An arginine with a row of alanines beside it is the landmark of this site. It sits on a surface helix, its positive charge close to small nonpolar side chains that leave a shallow, greasy patch, and next to that helix runs a strand whose backbone edge is free to pair with a binder. The target is Hda, the regulatory inactivation of DnaA protein from Pseudomonadota, which helps keep bacteria from starting DNA replication too often. The structures and binding effects described here were all computed, and none has been measured at the bench.

Target sequence: MQQMLLDINPLPLSTLENFLPGRNTELMHMLRSILSGKEKECFVYLWGNPGCGKSHLLRAIAAAYARRNANAVYSCAENHYPFRGDSAADCFAIDDIDRLDASGQAELFSLYNRLREDGHALLLVSGSTAPVYLDMRQDLVTRLGWGLVYQVHELTEEERIQAMQTHAADCGFTLSQEICVYLLHHGRRDLPSLMMTLDALNRYSLVHQRPITIPLLRELLQVDS

The binder was a 63-residue miniprotein built mostly of strands.

Starting design: SLPRVTVRILSDEPDPNREVEVEIRVEDGVLIVEIRIRDSKGRLEFIFYHPANRGEVDITVYV

Computed backbone of the complex, before any changes:
């Protein structure tokens, strides 16, 4: 038995509400339909380029199950068996399944069959390409194609800029496009991290009574030019 | 008063170098225990999301 001290520095929460849909409005509607029970399909495959938001969505759905008093698990499929032990979860979110080795693929296939027999749990998985192009065992690829399959589209630079400016306006401050472009080129590109940086920038500006400018942002980021 | 949370990690192949981090959040009035498990190299393996009632919570997860 292992008992750990509580971590008092929480990490940013991934939610459907803080995921900007961009060109993914159909996907967002379907995910909400799954959560509300209107969509009965229990098997979903999301695919897209790295950084498109797949991991955010997987974690957001897992957390949403927990808010609905159901157990959920998120796992990273980087060359280890995705699941052992207790099958009590109602949501299995497995990231980057195209990185599984042969043993991991066999475990995922077994999980799929178990969850299909039970008929209650969501299996939500992600990968880099559409199912037909996956370099994985054919029986698993076929199963992925039987469920729901969605591409996750990245936000454009313009969409990210608009999101940052909207967030700032909602928080009572104004961001120039120049500040947004600078941040996108010199900082983290995922929206949750960008929004946290914007909040920190606003606080830094207020505390030091300095306008929001590139020099101020460089101080906050501690960037060596 | 904070809830008392006990987490048990069970495995057929125990790894004493596995790192465990427990975080408690309140979302929409639901207490959620997040259990993050990393391998010996710090790579994220699992996040378990376990809803809980107020008070004492005993959670068992398998890895």
């Amino acid at each position: 038995m292992q008992q750990m001290l509580l971590d008092i520095n929480p990490l940013p929460l991934s939610t459907l509400e803080n995921f900007l849909p961009g060109r993914n409005t159909e996907l967002m509607h379907m995910l909400r339909s799954i959560l509300s029970g209107k969509e009965k399909e229990c098997f979903v495959y999301l695919w897209g380029n790295p950084g498109c938001g797949k991991s955010h969505l997987l974690r957001a759905i897992a957390a949403a199950y927990a808010r609905r008093n159901a157990n959920a698990v998120y796992s990273c499929a980087e060359n280890h068996y995705p699941f052992r032990g207790d099958s009590a979860a109602d949501c299995f979110a497995i990231d980057d399944i195209d990185r599984l080795d042969a043993s991991g693929q066999a475990e995922l296939f077994s999980l799929y069959n178990r969850l299909r027999e039970d008929g209650h749990a969501l299996l939500l998985v992600s990968g880099s390409t559409a199912p037909v192009y996956l370099d994985m065992r054919q029986d698993l690829v076929t199963r992925l194609g039987w469920g729901l399959v969605y591409q996750v589209h990245e936000l454009t630079e313009e969409e990210r800029i608009q999101a940052m400016q909207t967030h700032a306006a909602d928080c009572g401050f104004t961001l120039s496009q120049e500040i947004c472009v600078y941040l996108l080129h010199h900082g983290r590109r995922d929206l949750p991290s960008l929004m946290m940086t914007l909040d920190a920038l606003n606080r830094y500006s207020l505390v030091h009574q300095r306008p929001i400018t590139i020099p101020l942002l460089r101080e906050l980021l501690q960037v060596d030019s | 008063s904070l809830p008392r949370v006990t987490v048990r990690i069970l495995s057929d192949e125990p790894d004493p170098n596995r790192e465990v981090e427990v975080e408690i959040r309140v979302e929409d009035g639901v207490l959620i225990v997040e259990i993050r498990i990393r391998d010996s190299k710090g790579r994220l393996e699992f996040i378990f999301y376990h809803p809980a009632n107020r008070g004492e919570v005993d959670i068992t997860v398998y890895v």

On the target, the arginine is Arg67, the alanines are Ala62, Ala63 and Ala66, and the strand runs from Asn71 to Glu78. The binder's fourth strand paired with that strand through backbone hydrogen bonds from Glu45, Ile47 and Tyr49 to the target's Cys76, Tyr74 and Ala72. Binder Asp28 formed a salt bridge with Arg67. This design was the first template, the design each variant was compared with.

The first variant carried Tyr49Val, in the middle of binder strand 4. It was a predicted loss, so Tyr49 stayed. Tyr49 had covered the target's Ala62, Ala63 and Ala72; Val49 reached Ala62 and Ala66 and kept the backbone bond to Ala72. The smaller side chain probably filled less of the alanine patch.

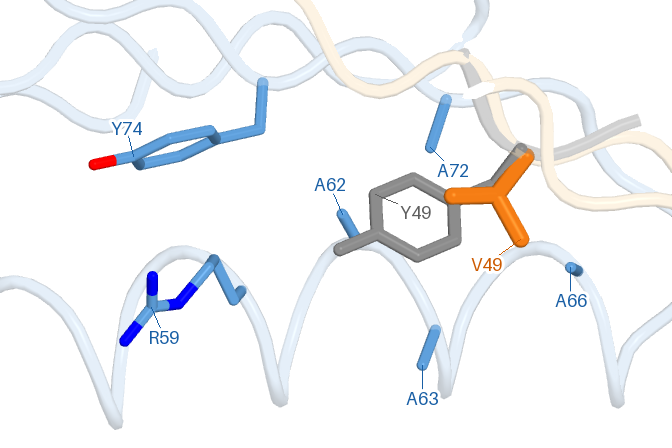
Tyr49Val, with the old side chain in gray, the new one in orange and target residues including Ala62, Ala63, Ala66 and Ala72 in blue. The close-ups each come from a single predicted structure, whose polar contacts are dashed; the text goes by what most predictions agree on, which may be fewer bonds.

Tyr49Leu came next, at the same position. This change was predicted to boost binding, and Leu49 entered the template. Leu49 lay against Ala62, Ala63, Ala66 and Ala72 of the target, one alanine more than Tyr49 had touched, with the backbone bond intact. A fully nonpolar side chain of this size appears to suit the patch, although the pose also shifted.

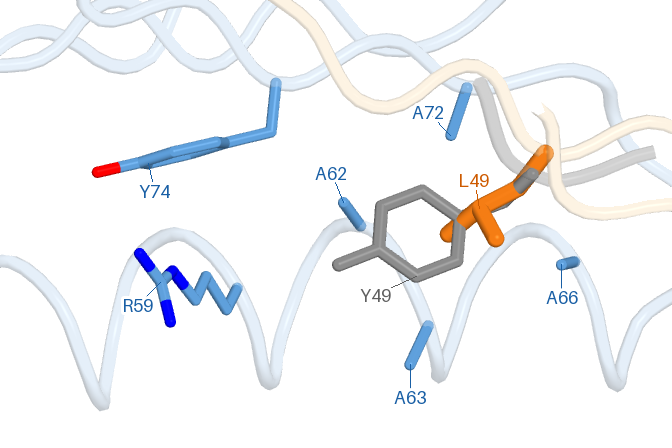
Tyr49Leu beside the target's Ala62, Ala63, Ala66 and Ala72.

Val30Asn altered a strand 3 residue facing the target helix. It was computed to be unfavorable, and Val30 was retained. Val30 had rested on Arg67, whereas Asn30 rested on Ala66. A polar amide is likely a poorer partner for that nonpolar alanine. The binder also moved, and Glu27 lost its salt bridge with Arg67.

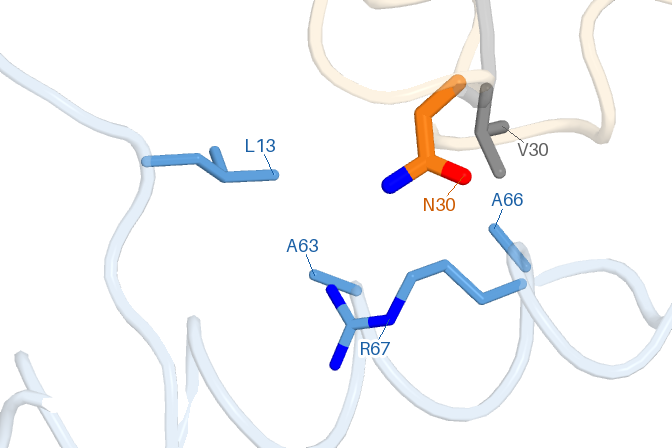
Val30Asn near the target's Leu13, Ala63, Ala66 and Arg67.

Asp12Tyr replaced an acidic loop residue with an aromatic one. The variant was predicted to diminish binding, so the template kept Asp12. Asp12 had formed a salt bridge with the target's Arg84; Tyr12 made no lasting contact. Tyr has no negative charge to offer that arginine, which may account for the loss.

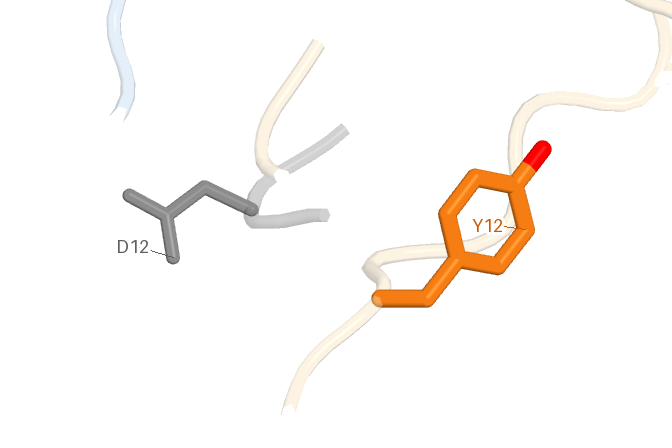
Asp12Tyr in its binder loop, with no target residue close enough to be drawn.

Leu49Ile returned to the alanine patch with a side chain of the same size but a different shape. The result was a predicted loss, and Leu49 remained. Ile49 still touched Ala62, Ala63 and Ala66 and kept its backbone bond, but its side chain no longer lay against Ala72. Branching close to the backbone, which Ile shares with Val, may fit this spot less well.

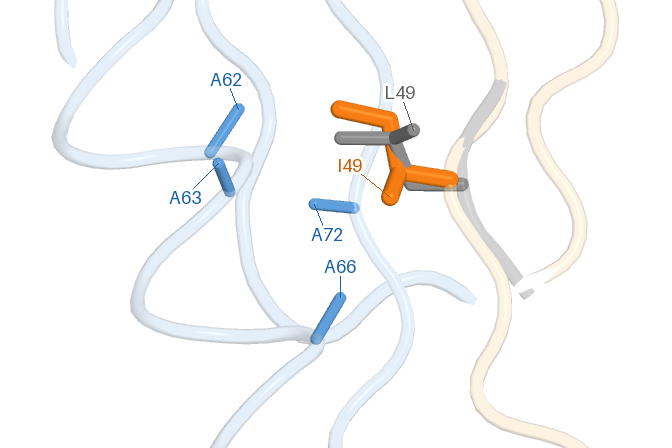
Leu49Ile against the target's Ala62, Ala63, Ala66 and Ala72.

Leu44Phe enlarged a nonpolar residue near the start of strand 4. It was predicted to be damaging and was not carried forward. Leu44 had rested on the target's Tyr74; Phe44 instead met His80 and Tyr81 in the loop beyond the strand. The bulkier ring may not have fitted the old site, and the whole pose shifted with it.

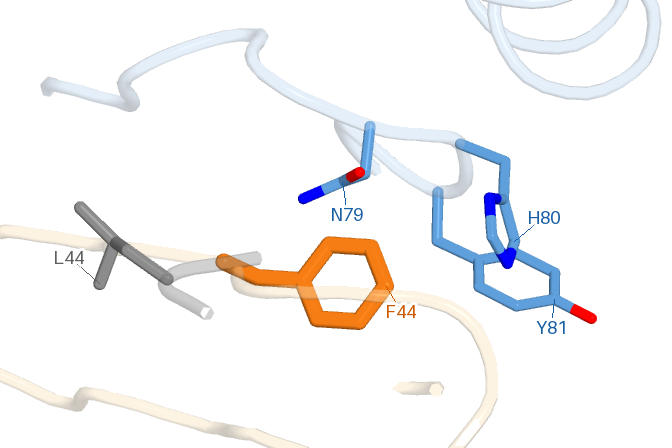
Leu44Phe near the target's Asn79, His80 and Tyr81.

His50Thr put a small polar side chain next to position 49. The model computed it as unfavorable, leaving His50 in place. His50 had lain against the target's Asn71. Thr50 formed a hydrogen bond to that same residue, but the neighboring Pro51 lost its own contact with Asn71. The new bond probably did not make up for the lost ring surface.

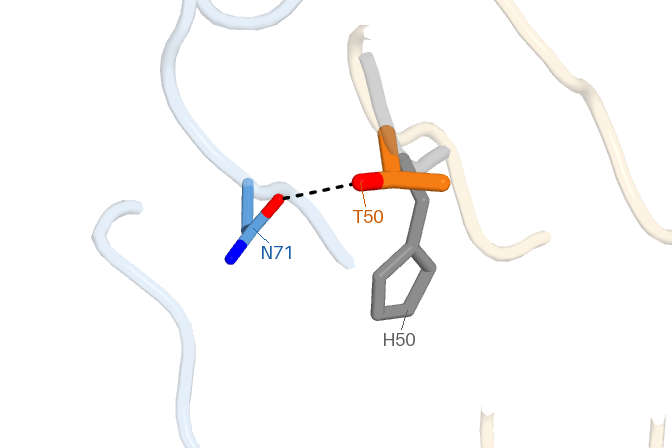
His50Thr beside the target's Asn71.

Phe48Lys placed a positive charge where strand 4 had an aromatic ring. Binding was predicted to weaken, and Phe48 was kept. Lys48 still touched Val73, as Phe48 had, and added a salt bridge with Asp86 and a hydrogen bond to the backbone of Ala88, all on the target. Even so, those polar gains seem not to have repaid the loss of nonpolar ring surface.

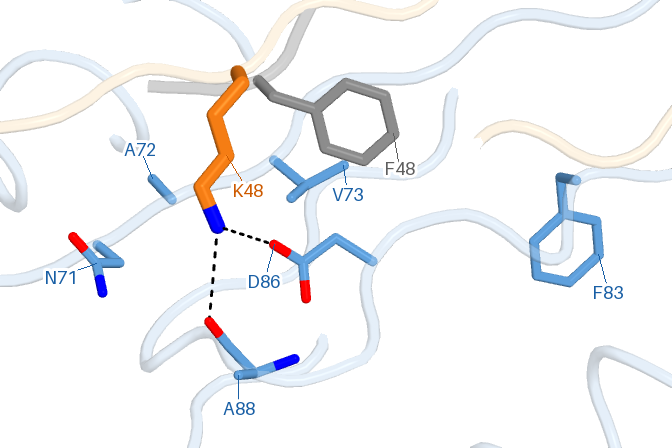
Phe48Lys near target residues including Val73, Asp86 and Ala88.

Pro51Val changed the residue that closes strand 4. It brought a large predicted loss, so Pro51 stayed. Pro51 had touched the target's Asn69, Ala70 and Asn71. The model could not place the variant with any confidence, so its contacts are unknown. Losing proline's rigid ring may have loosened this end of the strand.

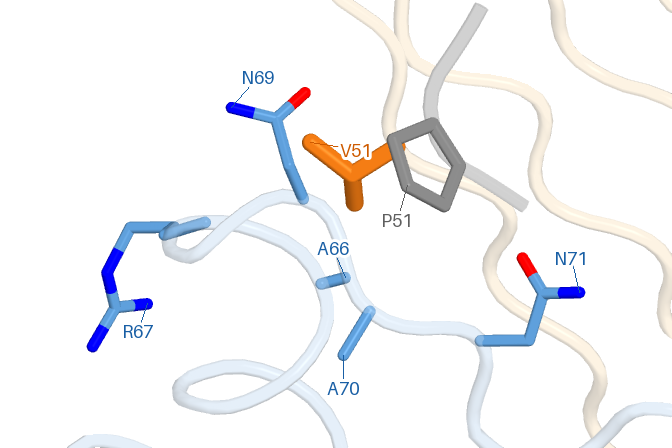
Pro51Val near the target's Ala66, Arg67, Asn69, Ala70 and Asn71.

His50Tyr exchanged one ring for a larger one. This was a predicted gain, and Tyr50 joined Leu49 in the template. Both His50 and Tyr50 lay against Asn71, so the listed contact did not change, though the larger ring may cover more of it. The pose shifted too: Arg43 gained a backbone pairing with the target's Glu78, while Glu27 lost its salt bridge with Arg67.

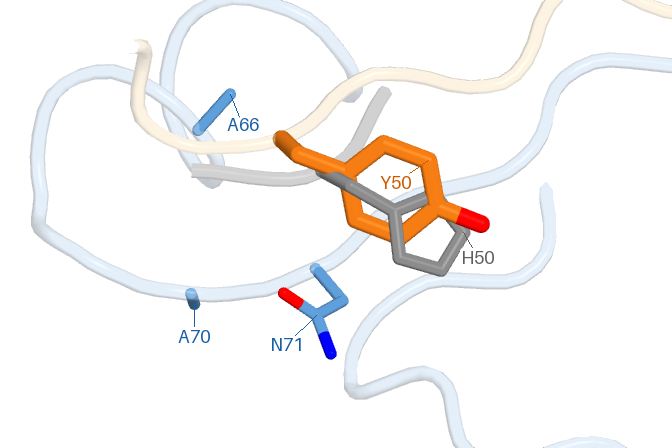
His50Tyr near the target's Ala66, Ala70 and Asn71.

Glu21Arg reversed a charge on strand 2. It was predicted to be tolerated, with binding essentially unchanged, and the template kept Glu21. Neither side chain made a lasting contact with the target, which fits the lack of effect.

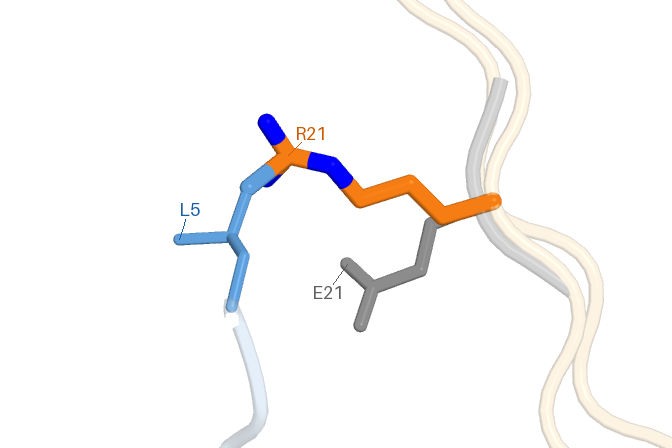
Glu21Arg, with the target's Leu5 the nearest residue drawn.

Leu2Met, Phe46Tyr and Leu49Phe were made together. The trio was computed to be favorable, and all three changes entered the template. Residue 2 touched nothing before or after. Tyr46 kept Phe46's contacts with Ser75 and Phe83 but lost the one with Pro82. Phe49 covered the same alanines as Leu49, namely 62, 63 and 72, and held the backbone bond. Pro51 gained contact with Ala66. The contacts do not show which change mattered.

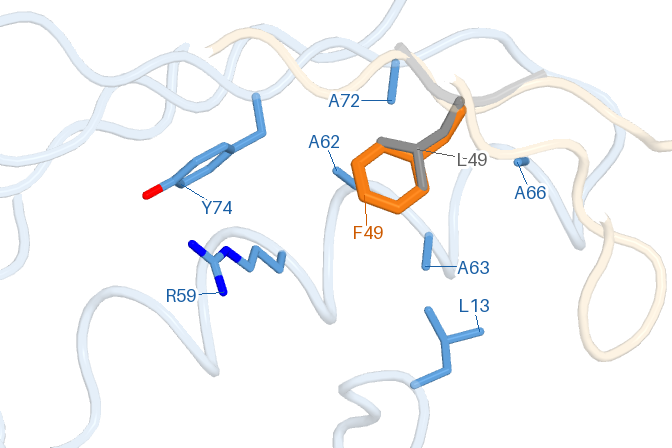
Leu49Phe, one of three changes made together, beside target residues including Ala62, Ala63, Ala66 and Ala72.

Glu27Arg, Leu44Glu and Val63Thr formed another trio. Together they were predicted to diminish binding, and none was kept. Arg27 stayed against Leu13 and added a hydrogen bond to the backbone of Leu11. Leu44 had rested on Ala77 and Pro82, while Glu44 only grazed Glu78. Two negative charges so close may have hurt, but the three effects cannot be separated. Residue 63 made only slight contact either way.

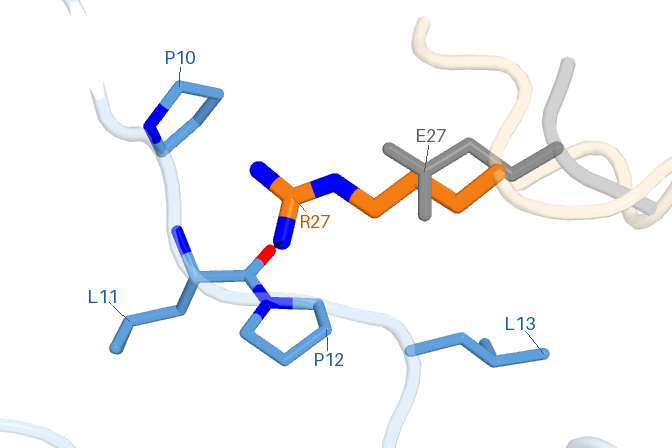
Glu27Arg, one of three changes made together, near the target's Pro10, Leu11, Pro12 and Leu13.

Phe49Arg, Tyr50Glu and Arg54Tyr altered strand 4 and the loop after it. The combination was predicted to be severely damaging, and the template was left as it was. In the template, Phe49 covered the alanines, Tyr50 lay against Asn71 and Arg54 formed a hydrogen bond to Asn71. No trustworthy pose emerged for the variant. Charged side chains at 49 and 50 probably suit those surfaces poorly, but no single change can be blamed.

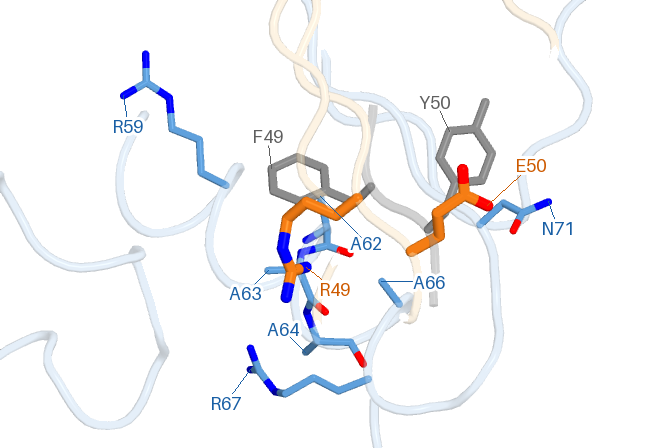
Phe49Arg and Tyr50Glu near target residues including Ala62, Ala63, Ala66 and Asn71.

Arg54Ile tested the loop position by itself. The predicted loss was large, and Arg54 was retained. Its hydrogen bond to Asn71 disappeared, and Ile54 made no steady contact; a nonpolar side chain cannot replace such a bond. Contacts of Glu27 and Ile32 with Leu13, and of Val30 with Ala66, also went as the pose shifted.

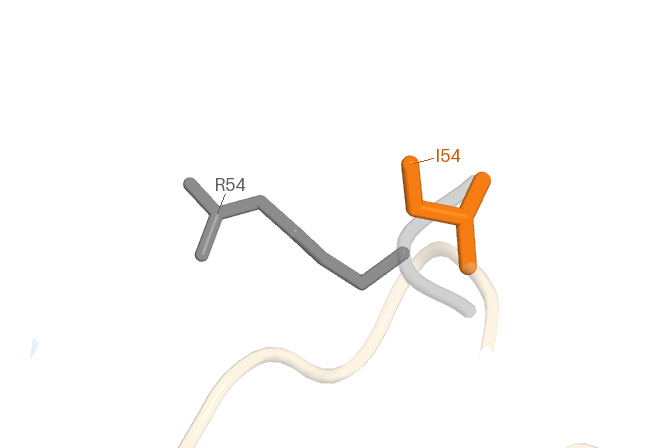
Arg54Ile in its binder loop, with no target residue close enough to be drawn.

Arg43His, Phe48Leu and Pro51Phe were combined along strand 4. Binding was predicted to fall sharply, so all three were dropped. Arg43 had paired with Glu78 through its backbone; His43 only brushed Glu78 and Asn79. Phe51 kept to Asn71, losing Pro51's contacts with Ala66, Asn69 and Ala70. Cys76 now paired with Tyr46 instead of Glu45, and Leu48 paired with Tyr74, as if the strand had slipped by one residue. Which change caused this is unclear.

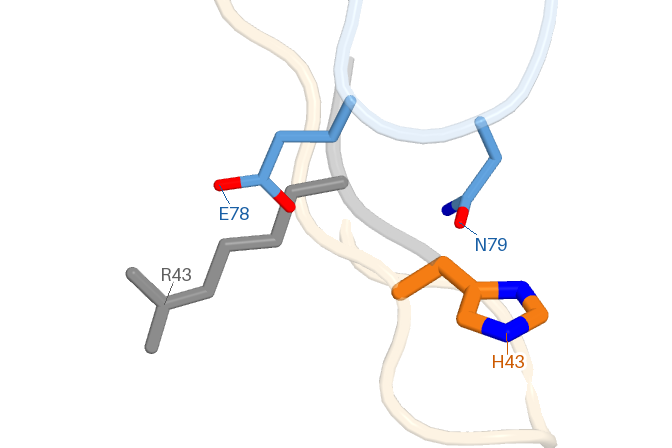
Arg43His, one of three changes made together, near the target's Glu78 and Asn79.

Phe49Gln put a polar amide on the alanine patch. It was computed to be strongly unfavorable, and Phe49 stayed. Gln49 still touched Ala62 and Ala63, kept the backbone bond to Ala72 and gained a hydrogen bond to the backbone of Ala63. It no longer lay against Ala72, and Asp12 lost its salt bridge with Arg84. A polar side chain is probably a poor match for this nonpolar patch.

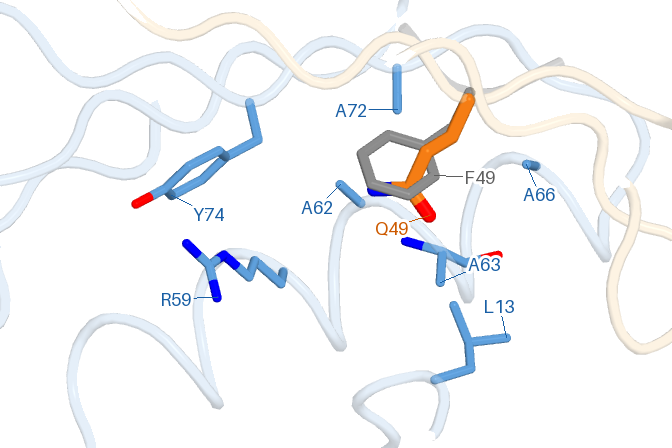
Phe49Gln beside target residues including Ala62, Ala63, Ala66 and Ala72.

The best design overall was therefore the one carrying Leu2Met, Phe46Tyr, Tyr49Phe and His50Tyr relative to the start, with a large predicted gain over it.

Final design: SMPRVTVRILSDEPDPNREVEVEIRVEDGVLIVEIRIRDSKGRLEYIFFYPANRGEVDITVYV

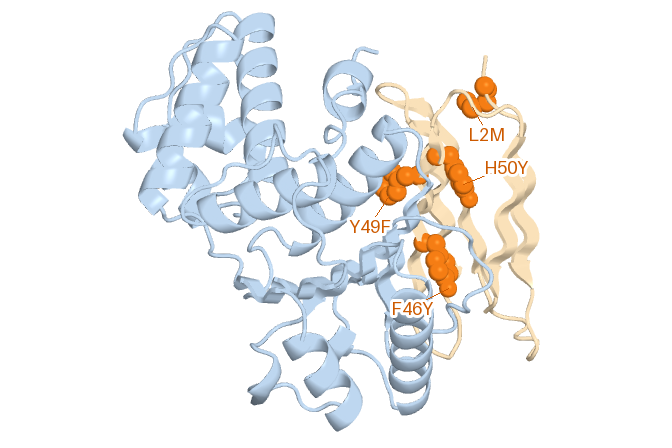
The whole complex, with the target in pale blue, the binder in pale orange and the side chains that differ from the start as orange spheres.

The predictions favor a binder strand that pairs with the target's Ala72 to Glu78 edge and sets nonpolar side chains beside the helix. Position 49 matters most clearly: it wants Leu or Phe over the alanines, although Phe was tested only alongside other changes. Val, Ile and Gln all fared worse there. Position 50 favors a broad ring against Asn71, with Tyr ahead of His and Thr behind both. Phe48, Leu44 and Val30 are best left nonpolar, and extra bulk at 44 did not help. Pro51 appears important for holding the strand's end, Arg54 for its bond to Asn71, and Asp12 for its charge opposite Arg84.

What to avoid is polarity on the alanine patch, even when it brings a new hydrogen bond. New polar contacts did not rescue Lys48, Thr50 or Gln49. Nor does every lost contact count against a design: the salt bridge from Glu27 to Arg67 vanished in the variant that brought in Tyr50, which was still a predicted gain. Position 21, away from the interface, looks free to vary. The separate contributions of Met2 and Tyr46 remain unknown.